# Tuning a nanobody against a DUF2283 protein

The target is a DUF2283 domain-containing protein from a Planctomycetota bacterium.

Target sequence: MRILYDRQTDTAYLLLSDDAEKSRTHACDPIDVNGEINLDFGPDGELIGLEVQQARRMLPADLLATAEKKRISSRIAPPSVPPPMT

Starting nanobody, numbered sequentially along the chain: QVQLQESGGGLVQAGGSLRLSCAASGNTDNISDVGWYRQAPGKERELVAGIINYTIKMYADSVKGRFTISRDNAKNTVYLQMNSLKPEDTAVYYCAVIVFPDDEDDPPYYYWGQGTQVTVSS

Here is the predicted structure of the unmutated complex.
Amino acid sequence: MRILYDRQTDTAYLLLSDDAEKSRTHACDPIDVNGEINLDFGPDGELIGLEVQQARRMLPADLLATAEKKRISSRIAPPSVPPPMT
Amino acid sequence: QVQLQESGGGLVQAGGSLRLSCAASGNTDNISDVGWYRQAPGKERELVAGIINYTIKMYADSVKGRFTISRDNAKNTVYLQMNSLKPEDTAVYYCAVIVFPDDEDDPPYYYWGQGTQVTVSS
Repeated sequence: MRILYDRQTDTAYLLLSDDAEKSRTHACDPIDVNGEINLDFGPDGELIGLEVQQARRMLPADLLATAEKKRISSRIAPPSVPPPMT
Repeated sequence: QVQLQESGGGLVQAGGSLRLSCAASGNTDNISDVGWYRQAPGKERELVAGIINYTIKMYADSVKGRFTISRDNAKNTVYLQMNSLKPEDTAVYYCAVIVFPDDEDDPPYYYWGQGTQVTVSS
């Protein structure tokens, strides 16, 4: 399991598989905790990863300390077509 | 800055295969997302396959089971293996990347390759 942490956005991504394909995302209700958890599922319905916002609050500090510090896309579906150069 | 060099396009008969390559150079440490897009004459550019957050793969429905995206981090190169090609796959194929700048106030940058022509004859 790999954990990616974007310190600038305080967003973590927990990669549950190294060779994963995403087919859909389920956004958990961002209710009273002022945070969001998005669940990514593969084509066979397996859970392949989790996006956790407000990671310093939402995740155990010792777990987050082991994360790879990388910028990550806060995302949803396939990358939208990048805007054309102008 | 990131520069992208595409290669591997060409002419192929229906049912054939091609492998596209996109070599990235420059400041490649912050490339979180990379994708292959295509544009056929008279159509809008569309996503074909992508890798998001460094590792997670995604495919357009029209290519699932036929195309495979992969990444070689040692070579800073992304591949698109295209099998069972159809005339409908004829297009210019572009690779593109999303780079997040170190300055959080700056928006992400988008870089495009020059495109490589894929032509599938019936």

The structures and the effect of every change are inferred from computer predictions, not measured.

## CDR3 and the CDR2 contact patch

Step 1. Binder D102, in CDR3, has no lasting contact with the target. Does D to P at position 102 compromise binding?

Result: No, predicted binding is intact. Proline finds no partner either, although binder E104 gains a salt bridge to target R7. The starting design remains the template, the best design so far and the base for the next step.

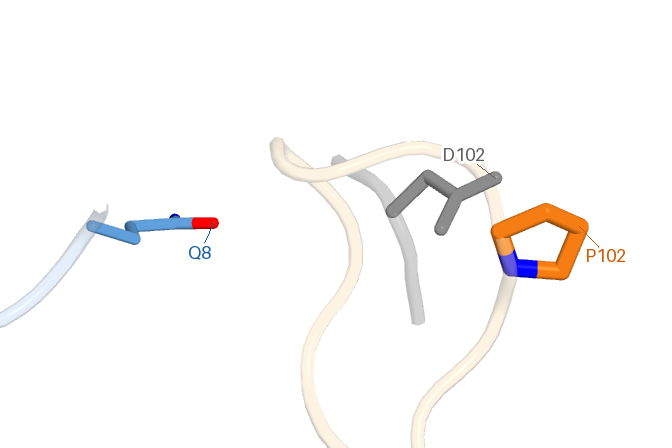
D to P at position 102, with the old side chain in gray, the new one in orange and target Q8 in blue. Throughout, dashed lines are the polar contacts of just the one model drawn; only those that persist from model to model count as bonds in the text.

Step 2. In CDR2, Y54 touches target K70 and hydrogen-bonds to the R71 backbone, while I56 nestles against target Y13, L15 and K22. Binder K57 salt-bridges target D19 and pairs backbones with A20 and K22. Are Y to Q at position 54, I to L at 56 and K to F at 57 together better, worse or equivalent?

Result: A far worse predicted binder. It cannot be placed reliably on the target, so no contacts reveal which change is responsible.

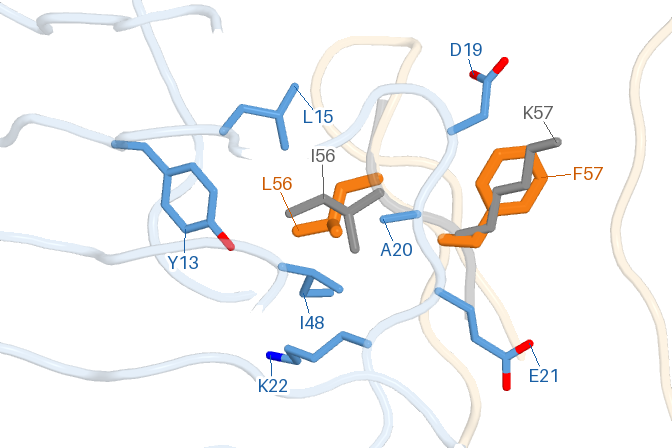
K to F at 57 and I to L at 56, with target Y13, L15, D19 and K22.

Step 3. Binder Y59 rests against target E21. Does Y to R at position 59 help or hurt?

Result: It helps predicted binding and joins the template. Arginine keeps the contact and adds a salt bridge to E21, so charge pairing is the likely reason.

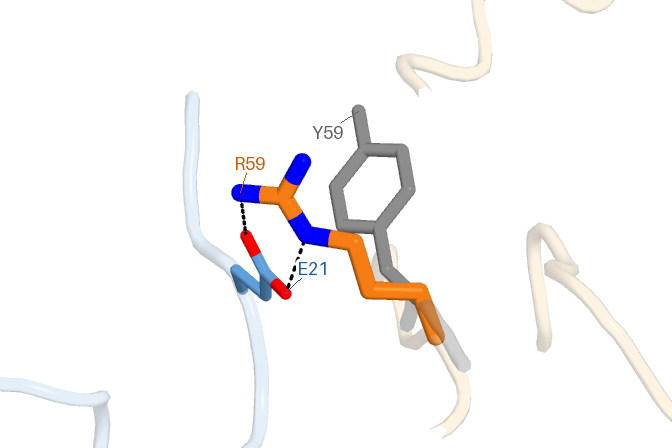
Y to R at position 59, with target E21.

Step 4. Binder Y54 lies against target K70 and bonds to the R71 backbone. Does Y to R at position 54 give better predicted affinity than the template has?

Result: No, poorer predicted affinity. The hydrogen bond disappears, and arginine puts a positive charge beside K70, which probably repels it.

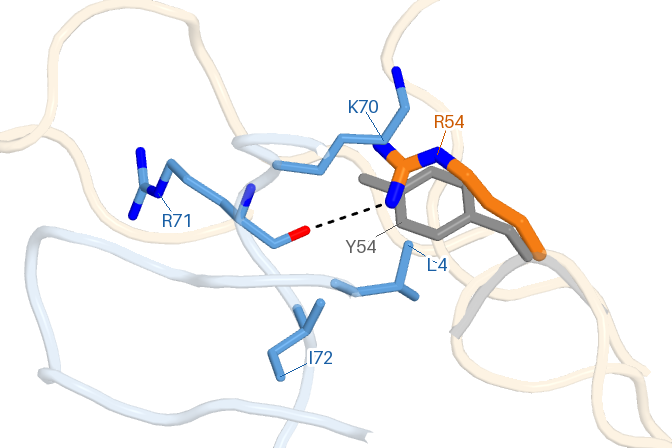
Y to R at position 54, with target L4, K70, R71 and I72.

Step 5. Binder Y54 holds target K70 and R71, I56 covers the patch around target Y13, and Y110 meets target P79. Gain, loss or no change from Y to Q at position 54, I to S at 56 and Y to W at 110?

Result: A large predicted loss, with no dependable binding arrangement. Small, polar serine plausibly suits the hydrophobic patch poorly, but its effect is not isolated.

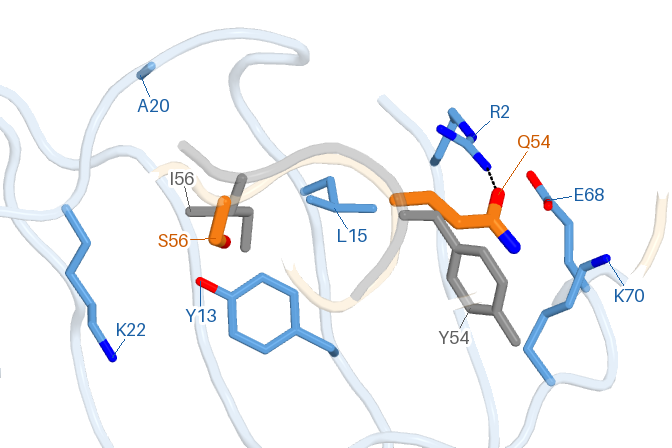
I to S at 56 and Y to Q at 54, with target Y13, L15, K22 and K70.

## Along the target's long loop

Step 6. Binder D33, in CDR1, hydrogen-bonds to target S73. Does D to F at position 33 compromise binding?

Result: Yes, predicted binding suffers. Phenylalanine trades the bond for contact with target P78 and P79. A bulky ring may fit here less well than a small polar group.

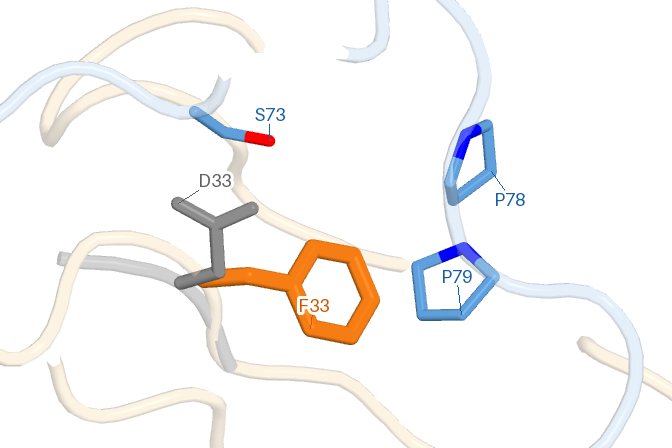
D to F at position 33, with target S73, P78 and P79.

Step 7. Binder N53 touches target I72 and bonds to the S73 backbone, and I98 meets target P79. Binder E104 salt-bridges target R7 and makes a backbone hydrogen bond with Q8. Do N to V at position 53, I to V at 98 and E to D at 104 make a better, worse or equivalent binder?

Result: A better predicted binder, and the new template. V53 settles against target Y13, V98 grazes target R75, and D104 makes a backbone hydrogen bond with target R71. Extra hydrophobic contact at Y13 may help, though no single change can claim the credit. The gain comes despite binder D33 losing its bond to target S73, and K57 its bridge to target D19.

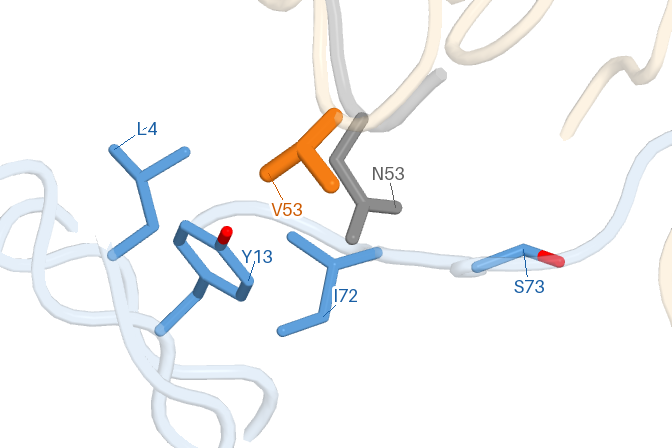
N to V at position 53, with target L4, Y13, I72 and S73.

Step 8. Binder G35 skims target I76, Y54 engages target K70 and R71, and D106 just reaches that same arginine. Do G to V at position 35, Y to F at 54 and D to E at 106 help or hurt?

Result: They hurt predicted binding. V35 has no regular partner, and E106 stays peripheral. F54 touches target L4 and K70 but lacks tyrosine's hydroxyl, making the lost bond to R71 a likely contributor.

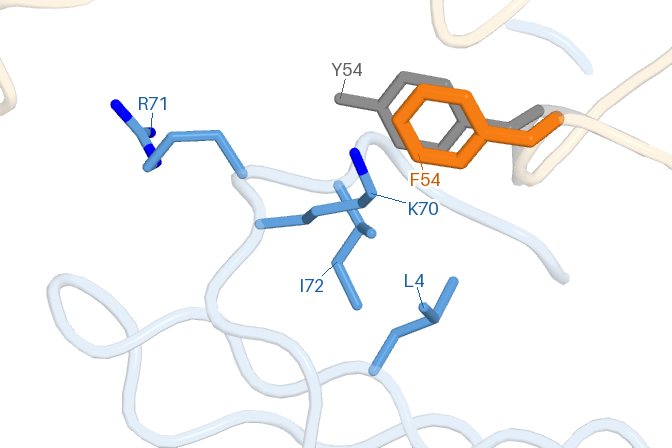
Y to F at position 54, with target L4, K70, R71 and I72.

Step 9. Binder G35 only brushes target I76. Does G to L at position 35 improve predicted affinity?

Result: No, predicted affinity is about equal, and the template stays. Leucine makes no consistent contact, which may be why its bulk is tolerated.

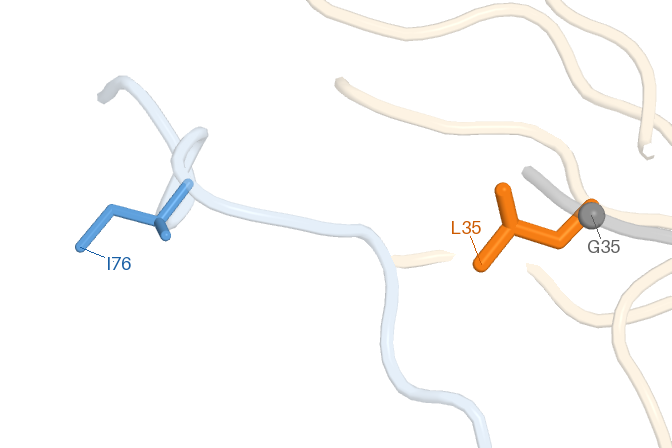
G to L at position 35, with target I76.

## CDR3 and the target's arginines

Step 10. Binder M58 leans on target K22, while binder P101 and Y110 have no stable partners in this template. Gain, loss or no change from M to I at position 58, P to G at 101 and Y to D at 110?

Result: A predicted gain, and all three enter the template. I58 keeps the K22 contact, G101 stays free, and D110 salt-bridges target R75 while touching P79. Binder K57 also regains its bridge to target D19. The new charge pair at R75 is an appealing explanation, but it is not tested alone.

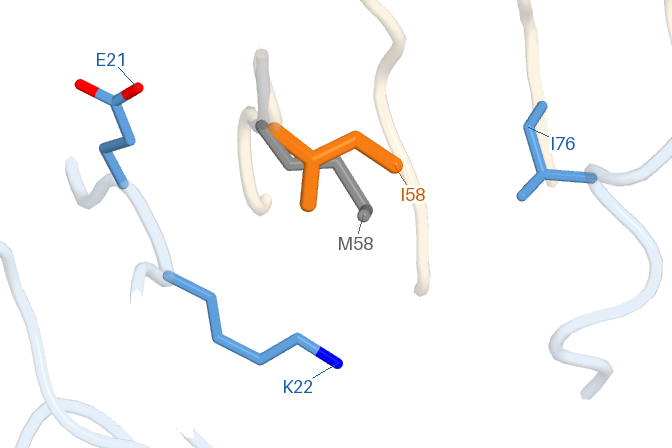
M to I at position 58, with target E21, K22 and I76.

Step 11. Binder D104 now salt-bridges target R7, besides its backbone bond with R71. Does D to E at position 104 compromise binding?

Result: No, predicted binding holds level. Glutamate makes both interactions, suggesting that either acid will serve. The template keeps D104.

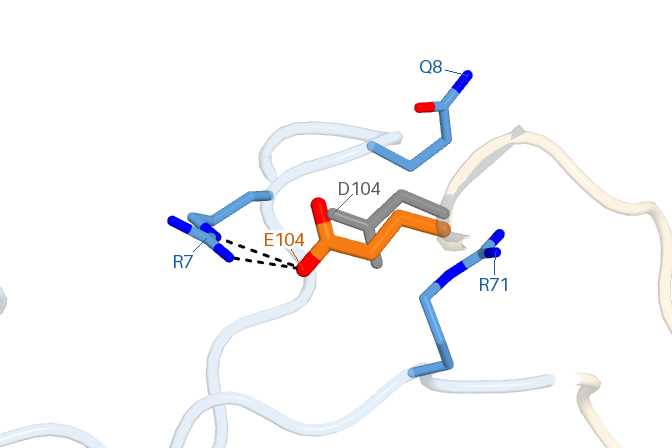
D to E at position 104, with target R7, Q8 and R71.

## CDR2 and the target's strands

Step 12. Binder I56 sits against target Y13, L15 and K22, F100 lies along target R71, I72 and S73, and D105 grazes target Q8. Are I to K at position 56, F to V at 100 and D to N at 105 together better, worse or equivalent?

Result: Far worse in the prediction, with no trustworthy placement on the target. A charge in the hydrophobic patch and the loss of an aromatic ring are both plausible causes.

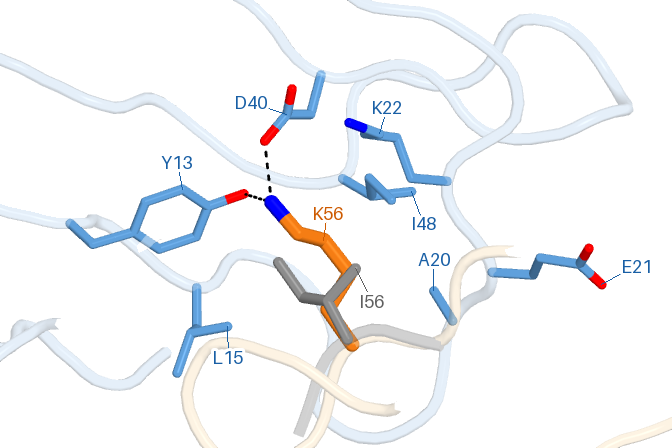
I to K at position 56, with target Y13, L15, K22 and I48.

Step 13. Binder I58 touches target K22, R59 pairs with target E21, and D104 engages target R7 and R71. Do I to V at position 58, R to I at 59 and D to S at 104 help or hurt?

Result: They hurt predicted binding. V58 still meets K22 and S104 keeps the backbone bond, but I59 hardly reaches E21. Losing both salt bridges probably explains the drop, even though binder K64 picks up E21.

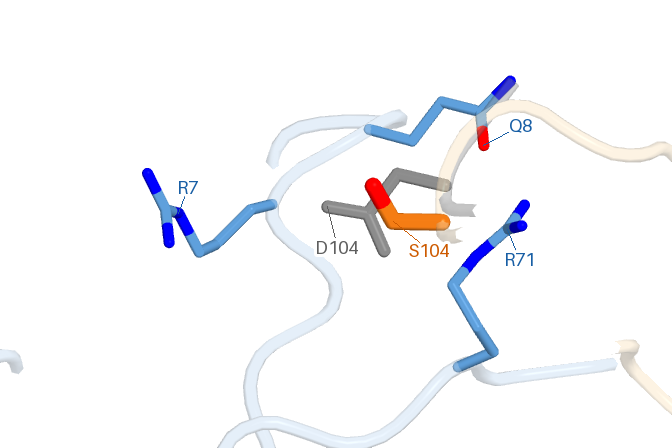
D to S at position 104, with target R7, Q8 and R71.

Step 14. Binder K57 salt-bridges target D19, touches E21 and pairs backbones with A20 and K22. Does K to Y at position 57 give better predicted affinity?

Result: No, about equal predicted affinity, so K57 stays. Tyrosine preserves the backbone pairing and rests against D19 and E21, while binder T55 gains hydrogen bonding to D19. The salt bridge appears replaceable.

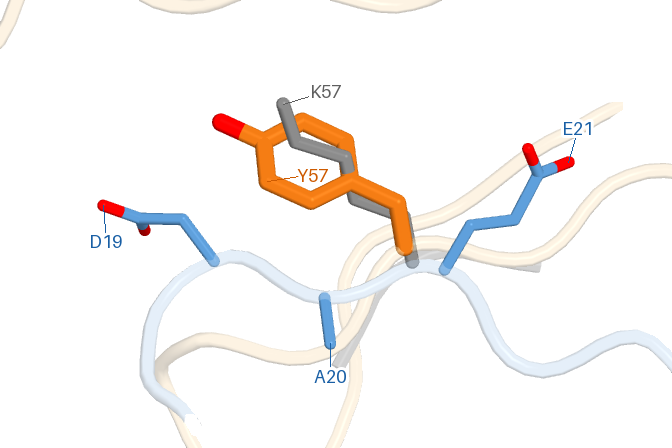
K to Y at position 57, with target D19, A20 and E21.

Step 15. Binder G35 skims target I76, I56 spans target Y13, L15 and K22, and I58 also meets that lysine. Gain, loss or no change from G to L at position 35, I to V at 56 and I to Q at 58?

Result: A predicted loss. L35 reaches target P79 and Q58 hydrogen-bonds to target K22, but V56 retains only target Y13. Since L35 alone is neutral in an earlier template, suspicion falls on CDR2, where valine may be too short to cover the patch.

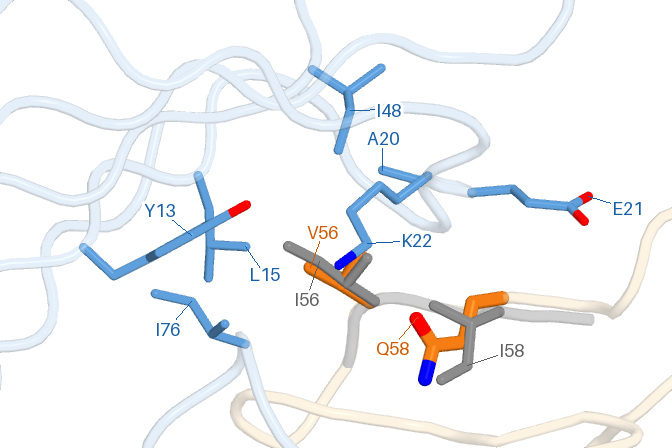
I to V at 56 and I to Q at 58, with target Y13, L15 and K22.

Step 16. Binder D33 lightly contacts target S73, R75 and I76, I58 meets target K22, and R59 pairs with target E21. Do D to G at position 33, I to Y at 58 and R to F at 59 compromise binding?

Result: Yes, predicted binding falls sharply. G33 has no persistent contact, Y58 shifts to target I76, and F59 touches E21 without pairing with its charge. Binder D104 also loses its bridge to target R7. The missing charge pairs probably contribute.

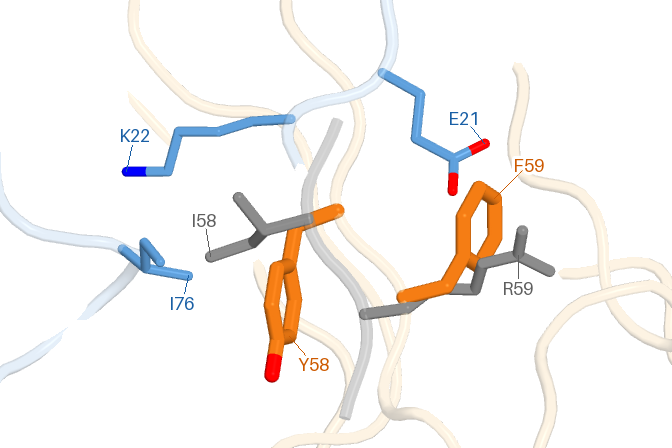
I to Y at 58 and R to F at 59, with target E21, K22 and I76.

## Around target R71

Step 17. Binder R59 and D104 salt-bridge target E21 and R7, respectively, and F100 covers target R71 through S73. Do R to V at position 59, F to N at 100 and D to F at 104 make a better, worse or equivalent binder?

Result: A far worse predicted binder. V59 scarcely meets E21, N100 touches only R71, and F104 turns to target Q8, making a backbone hydrogen bond there. Losing both bridges along with the ring's broad contact is the likely cost.

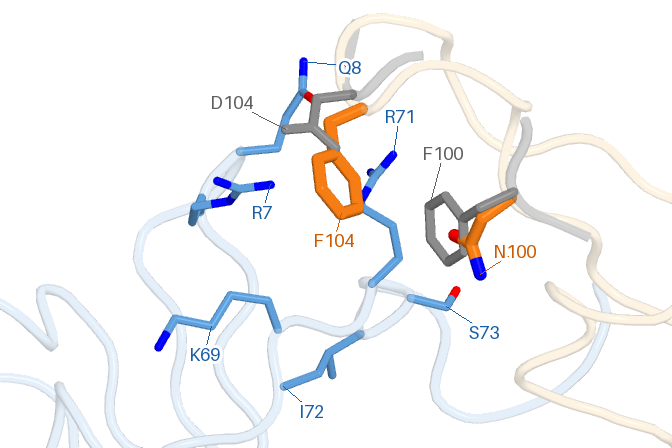
D to F at 104 and F to N at 100, with target R7, Q8, R71, I72 and S73.

Step 18. Binder V34 brushes target I76, Y54 touches target L4 and K70 and bonds to R71, and F100 lines target R71 through S73. Do V to I at position 34, Y to F at 54 and F to R at 100 help or hurt?

Result: They hurt predicted binding badly. I34 finds no regular partner, and F54 keeps the ring contacts without the hydrogen bond. R100 still touches R71 and S73, but brings a positive charge close to R71, while binder D104 loses its bond there. Repulsion and lost hydrogen bonds may act together.

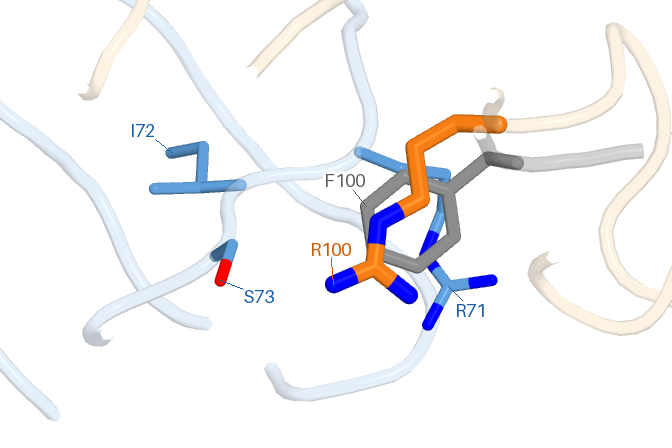
F to R at position 100, with target R71, I72 and S73.

## The whole interface

The best design is the template from step 10, predicted to bind far better than the start, with a confidently modelled interface. It carries R59 from step 3, then V53, V98 and D104 from step 7, and I58, G101 and D110 from step 10.

Final sequence: QVQLQESGGGLVQAGGSLRLSCAASGNTDNISDVGWYRQAPGKERELVAGIIVYTIKIRADSVKGRFTISRDNAKNTVYLQMNSLKPEDTAVYYCAVVVFGDDDDDPPYDYWGQGTQVTVSS

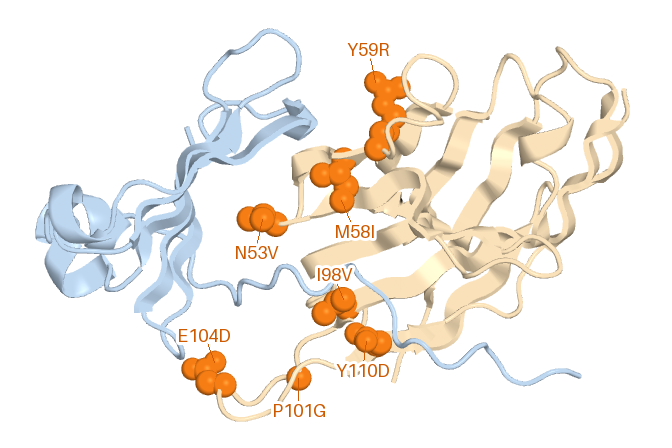
The final complex, with the target in pale blue, the binder in pale orange and side chains that differ from the start as orange spheres.

In CDR2, the predictions favor hydrophobic side chains against target Y13, L15 and K22: valine at binder position 53 and isoleucine at 56 and 58. Every replacement of I56 fares worse, though always alongside other changes. They also favor tyrosine at 54, offering both a ring and a hydroxyl, and arginine at 59, opposite target E21. Position 57 pairs through its backbone and accepts lysine or tyrosine.

In CDR3, they favor an aromatic ring at 100 along target R71 through S73, and acids facing the target's arginines: aspartate or glutamate at 104 for R7, and aspartate at 110 for R75.

The clearest things to avoid, each tested alone, are arginine at binder position 54 and phenylalanine at 33. With less certainty, the combined changes argue against shrinking or charging 56, removing the ring at 100, and giving up the charges at 59 and 104.